# Fitting an antibody to the B5 domain of phenylalanine–tRNA ligase

This site mixes acidic and basic side chains with exposed hydrophobic ones, so a binder must cover nonpolar surface while accommodating charges of both signs. The target is the B5 domain of the phenylalanine–tRNA ligase beta subunit from Streptococcus thermophilus, and the binder is an antibody Fv.

Target sequence: TEPVQVSTSLDYVNVRLGTELTFADIEDVFAKLGFGLTGDADRFTVSVPRRRWDISIQADLVEEIARIYGYEKLPT

Starting design: VH: QITLKESGPTLVKPTQTLTLTCTFSGFSLSTGGIEASWIRQPPGKALEWLASIIVLDRKAYNPSLKSRLTVTKDTSKNQVVLTMTNMDPVDTATYYCARLDNNALAYWGQGTLVTVSS VL: DIQMTQSPSSLSTSVGDRVTITCRASQDVIWFLAWYQQKPGKAPKLLIYDADKLQSGVASRFSGSGSGTDFTFTISSLQPEDVATYFCQQDRFRPTTFGQGTKLEIK

Antibody residues are marked heavy or light, and all others belong to the target. Numbering is sequential along each chain. All structures and binding outcomes here are computed, not measured.

## CDR-L1 and CDR-H3

Would light W31F count as an affinity-maturing change to the starting design?

Result: No, it is predicted to erode affinity. The tryptophan only grazes S9 and D42, and the mutant cannot be placed reliably. Such faint contacts do not explain the loss.

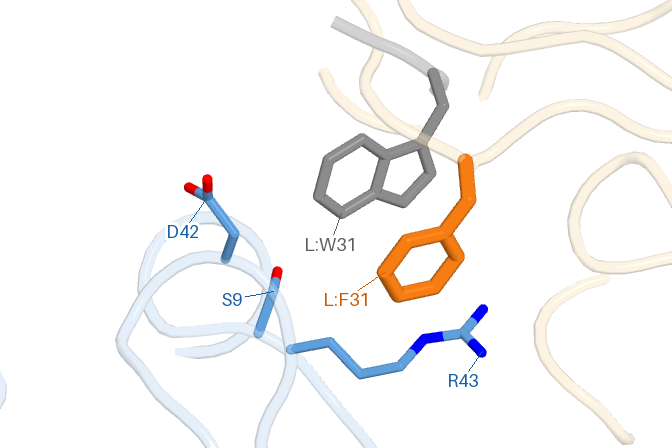
Light W31F near S9, D42 and R43, with the old side chain gray, the new one orange and target residues blue. Each close-up shows one of several predicted models, with close polar atoms joined by dashes; some don't hold up in repeat predictions, and the text doesn't count them.

What is the expected outcome of heavy L100Q relative to the running best, still the starting design?

Result: Binding is likely impaired. The CDR-H3 leucine rests against R16, while the mutant's pose is uncertain. A nonpolar neighbour may suit the arginine's hydrocarbon stem better than an amide does.

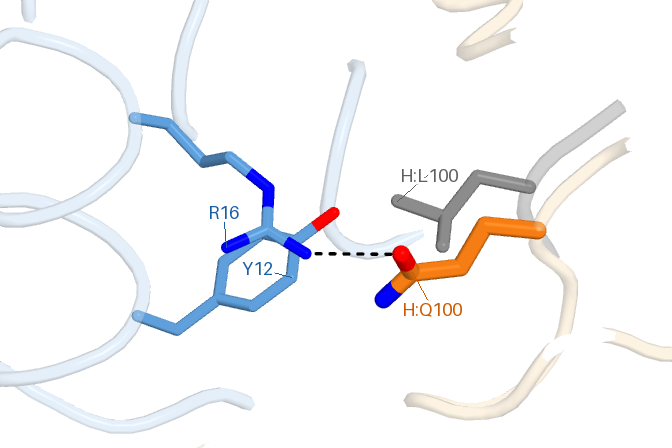
Heavy L100Q beside target Y12 and R16.

Does light I30K damage binding to the target?

Result: It doesn't; predicted binding improves. Isoleucine simply lies against D11. Lysine keeps that packing and adds a salt bridge, while neighbouring light W31 also comes into contact with D11. Pairing the acid with a positive charge probably explains the gain, and this mutant becomes the running best.

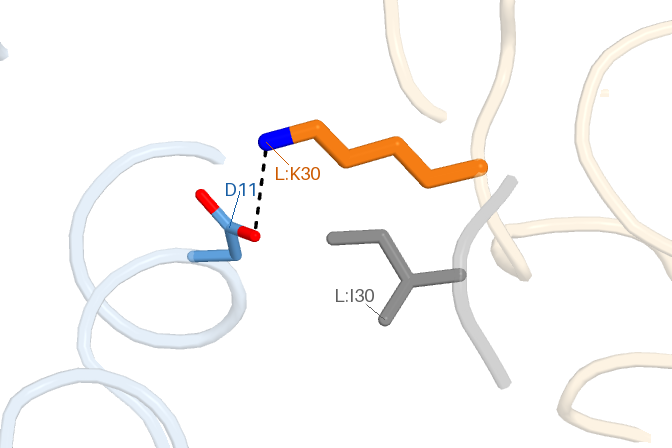
Light I30K beside target D11.

Would heavy N103V mature affinity?

Result: No, modelled affinity falls. In the running best, this CDR-H3 asparagine touches Y12 and hydrogen-bonds to R16. The valine mutant has no dependable pose, so blaming the missing amide is only an inference.

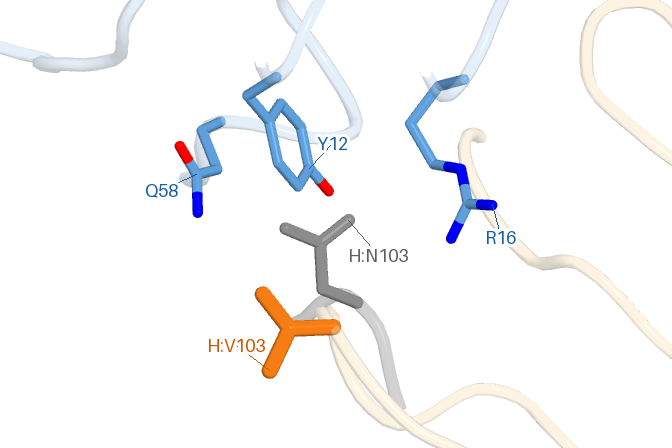
Heavy N103V among target Y12, R16 and Q58.

## CDR-L3 and CDR-H3

How is light R94L expected to compare with the running best?

Result: Binding is likely much improved. The CDR-L3 arginine holds a positive charge close to R16, whereas leucine is neutral and sits against V15. Relief of repulsion and hydrophobic packing may both contribute.

The antibody also shifts on the target. Heavy I54 and heavy V55 gain contact with R16, and heavy V55 with V62. In exchange, heavy G33 loses its backbone hydrogen bond to E63, heavy L56 leaves A66, and heavy L100 leaves R16. The change is carried forward.

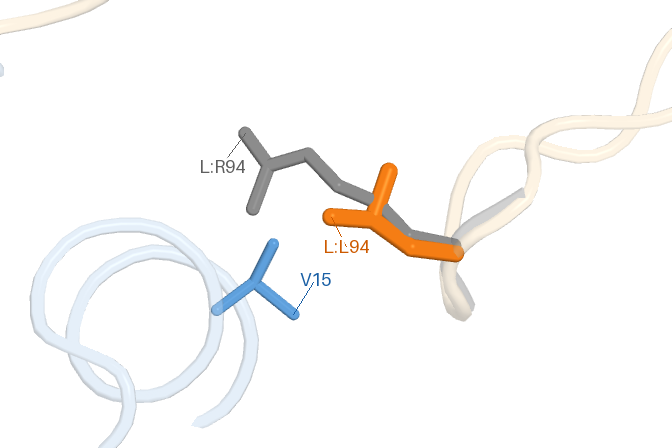
Light R94L near target V15, with the old binder laid onto the new pose.

Does heavy N103E harm binding?

Result: It does; predicted binding suffers. In the shifted pose, the asparagine hydrogen-bonds to Q58, which glutamate merely touches. Together with the valine mutant, this suggests that the position prefers a short, neutral, hydrogen-bonding side chain.

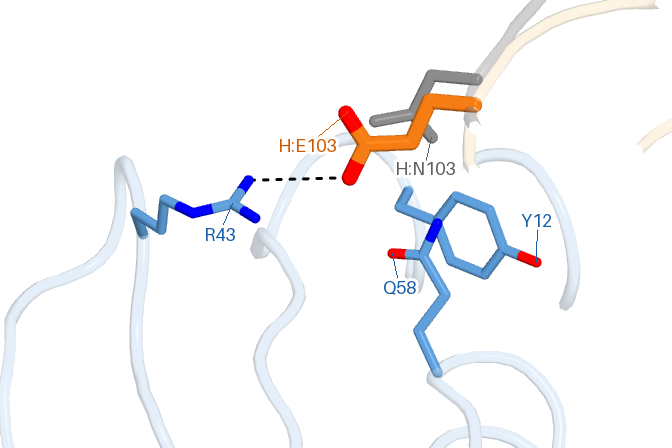
Heavy N103E among target Y12, R43 and Q58.

Would light R92N be considered affinity-maturing?

Result: No, computed affinity stays about flat. This CDR-L3 arginine lies against D11 and forms a salt bridge with it. Asparagine instead makes a hydrogen bond to S9 and a backbone hydrogen bond to R16. Elsewhere, light K30 reaches D42 and light W31 trades D42 for S7 and T8, but R16 loses its salt bridge with heavy E35 and its contact with heavy V55. Gains and losses appear to cancel, and the change is not kept.

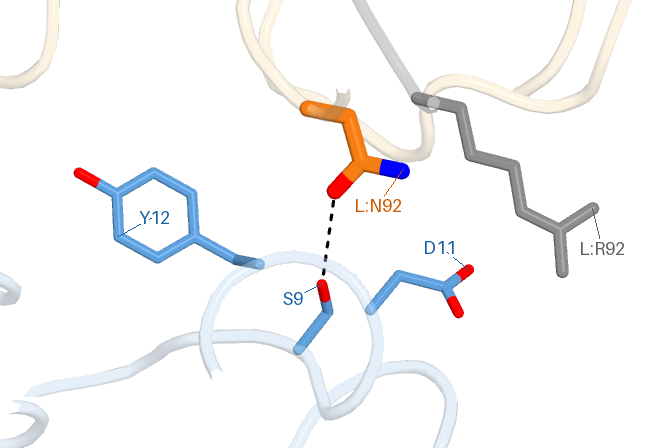
Light R92N near target S9, D11 and Y12.

## CDR-H2 and CDR-L3

What outcome is expected for heavy R58V?

Result: Binding is likely to be severely impaired. This CDR-H2 arginine hydrogen-bonds to the backbone of R16, L17 and P75 and leans on L17. The mutant's placement is unresolved, but valine has neither the reach nor the donor groups for those bonds, which plausibly accounts for the drop.

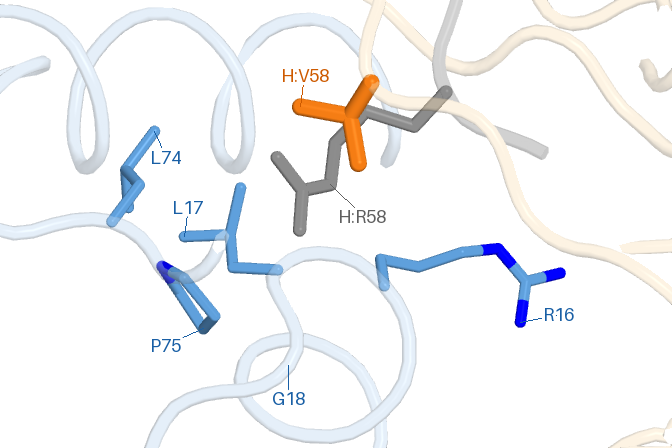
Heavy R58V with target R16, L17, G18, L74 and P75.

Does light D91R damage binding?

Result: It does; modelled binding suffers badly. The CDR-L3 aspartate now only brushes R16, and arginine puts a like charge beside it. Repulsion seems to outweigh the contacts gained by light K30 with D42, light W31 with T8, and light F32 with Y12.

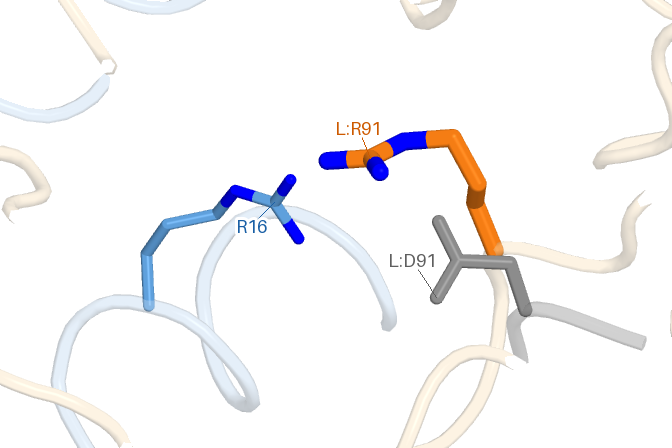
Light D91R beside target R16.

Would heavy L56F mature affinity?

Result: No, predicted affinity drops sharply. The CDR-H2 leucine nestles against E63 and Y71, and no trustworthy pose emerges for phenylalanine. Its larger, rigid ring may fit this surface poorly.

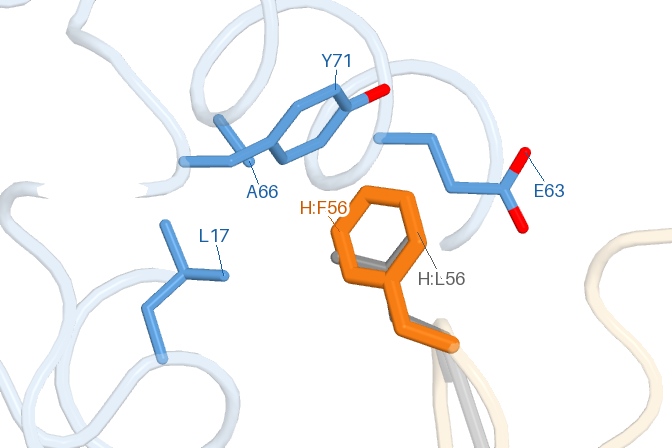
Heavy L56F near target L17, E63, A66 and Y71.

How is light D91S expected to fare against the running best?

Result: Binding is likely improved. The aspartate forms a salt bridge with R16 in the starting design but hardly reaches it in the running best. Serine makes no consistent target contact, so contacts alone do not explain the gain. A small neutral group may cost less to shield from water than a poorly paired charge. This change is kept.

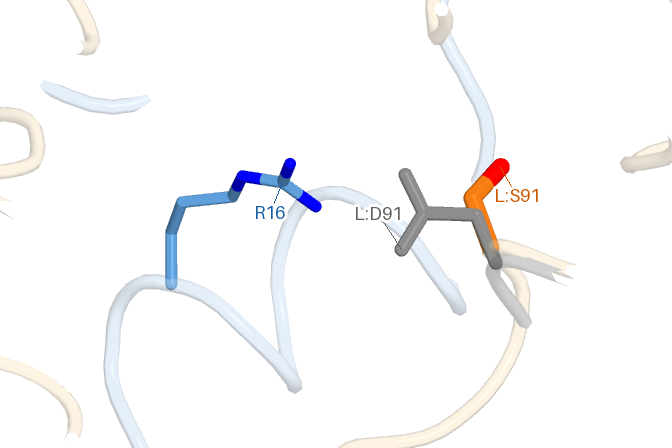
Light D91S beside target R16.

With light S91 in place, does heavy L56F hurt binding?

Result: It does; computed binding is far weaker. Phenylalanine retains leucine's contacts with E63 and Y71 and adds A66, but heavy R58 loses its packing against L17. The ring may disturb that important neighbour.

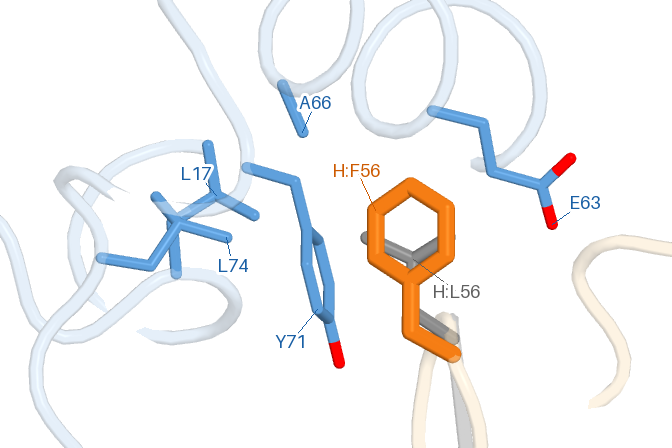
Heavy L56F with target L17, E63, A66, Y71 and L74.

Would light R92F count as affinity-maturing?

Result: No, it is predicted to erode affinity greatly. Phenylalanine cannot reproduce the arginine's salt bridge to D11, and the mutant finds no convincing pose. Since asparagine gives up that bridge at little cost, aromatic bulk is the likelier problem.

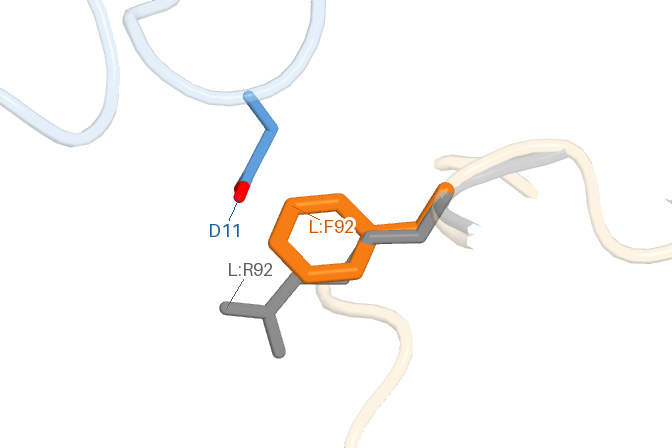
Light R92F near target D11, with the mutant laid onto the earlier design's pose.

What is the expected outcome of light R92L?

Result: Binding is likely improved. Leucine gives up the salt bridge but stays against D11, reaches Y12 and makes a backbone hydrogen bond to R16. Light K30 gains contact with S9 and D42, light W31 trades D42 for T8, and light F32 leaves D11. A medium aliphatic side chain may offer packing that asparagine lacks without phenylalanine's bulk. This mutant becomes the running best.

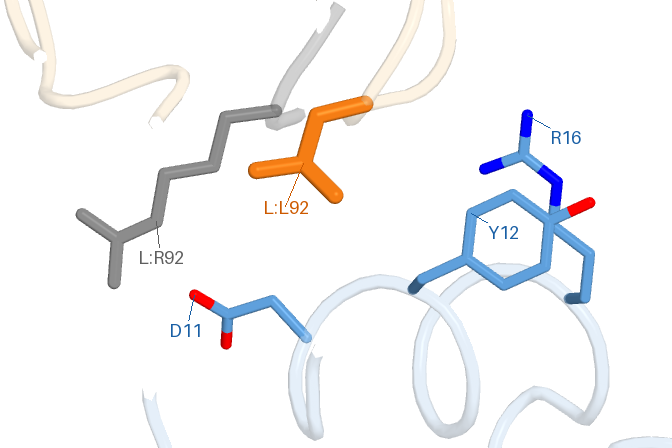
Light R92L among target D11, Y12 and R16.

With light L92 also in place, does heavy L56F damage binding?

Result: It does; predicted binding suffers. The ring touches L17, A66 and L74 as well as leucine's partners, E63 and Y71. These wider contacts do not explain the loss, though a strained fit could.

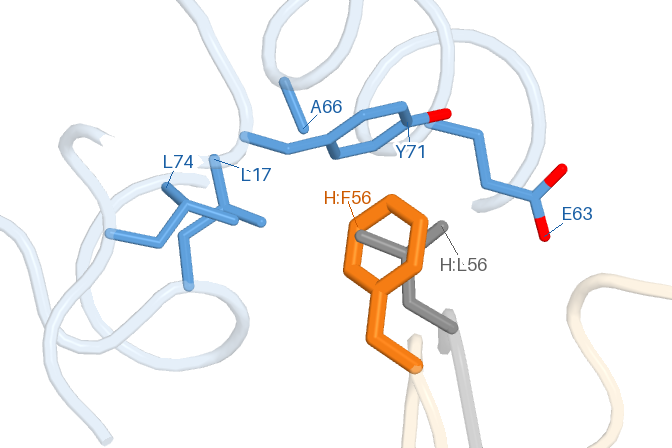
Heavy L56F amid target L17, E63, A66, Y71 and L74.

## The whole interface

The best design overall combines light I30K, light D91S, light R92L and light R94L with an unchanged heavy chain. Its interface is modelled with confidence, and its predicted binding is far better than that of the start.

Final design: VH: QITLKESGPTLVKPTQTLTLTCTFSGFSLSTGGIEASWIRQPPGKALEWLASIIVLDRKAYNPSLKSRLTVTKDTSKNQVVLTMTNMDPVDTATYYCARLDNNALAYWGQGTLVTVSS VL: DIQMTQSPSSLSTSVGDRVTITCRASQDVKWFLAWYQQKPGKAPKLLIYDADKLQSGVASRFSGSGSGTDFTFTISSLQPEDVATYFCQQSLFLPTTFGQGTKLEIK

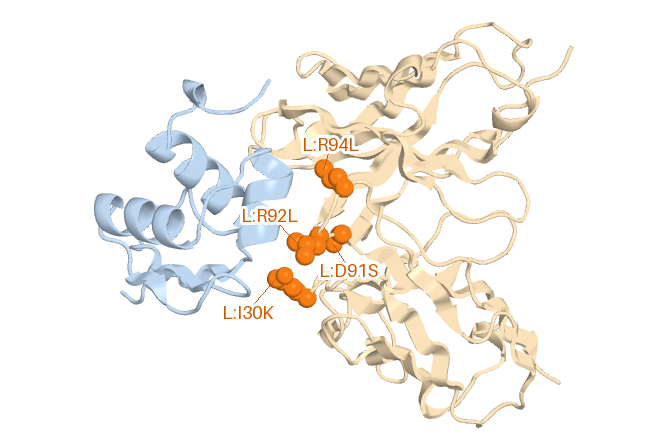
The final complex, with the target pale blue, the binder pale orange and side chains that differ from the start as orange spheres.

What does this target want from a binder?

On the heavy chain, the predictions favor arginine at 58 to grip the target's backbone, leucine at 56 against E63 and Y71, and asparagine at 103 to hydrogen-bond with Q58. Heavy I54 and heavy V55 add nonpolar packing around R16.

On the light chain, they favor lysine at 30 to pair with D11 and D42, and tryptophan at 31. In CDR-L3 they favor neutral side chains: a small serine at 91, leucine at 92 against Y12, and leucine at 94 against V15. This loop meets R16 through backbone hydrogen bonds from light S91 and light L92.

The predictions disfavor positive charge near R16 at light 91 or 94, phenylalanine at heavy 56 or light 92, glutamine at heavy 100, and loss of the hydrogen bonds made by heavy R58 and heavy N103.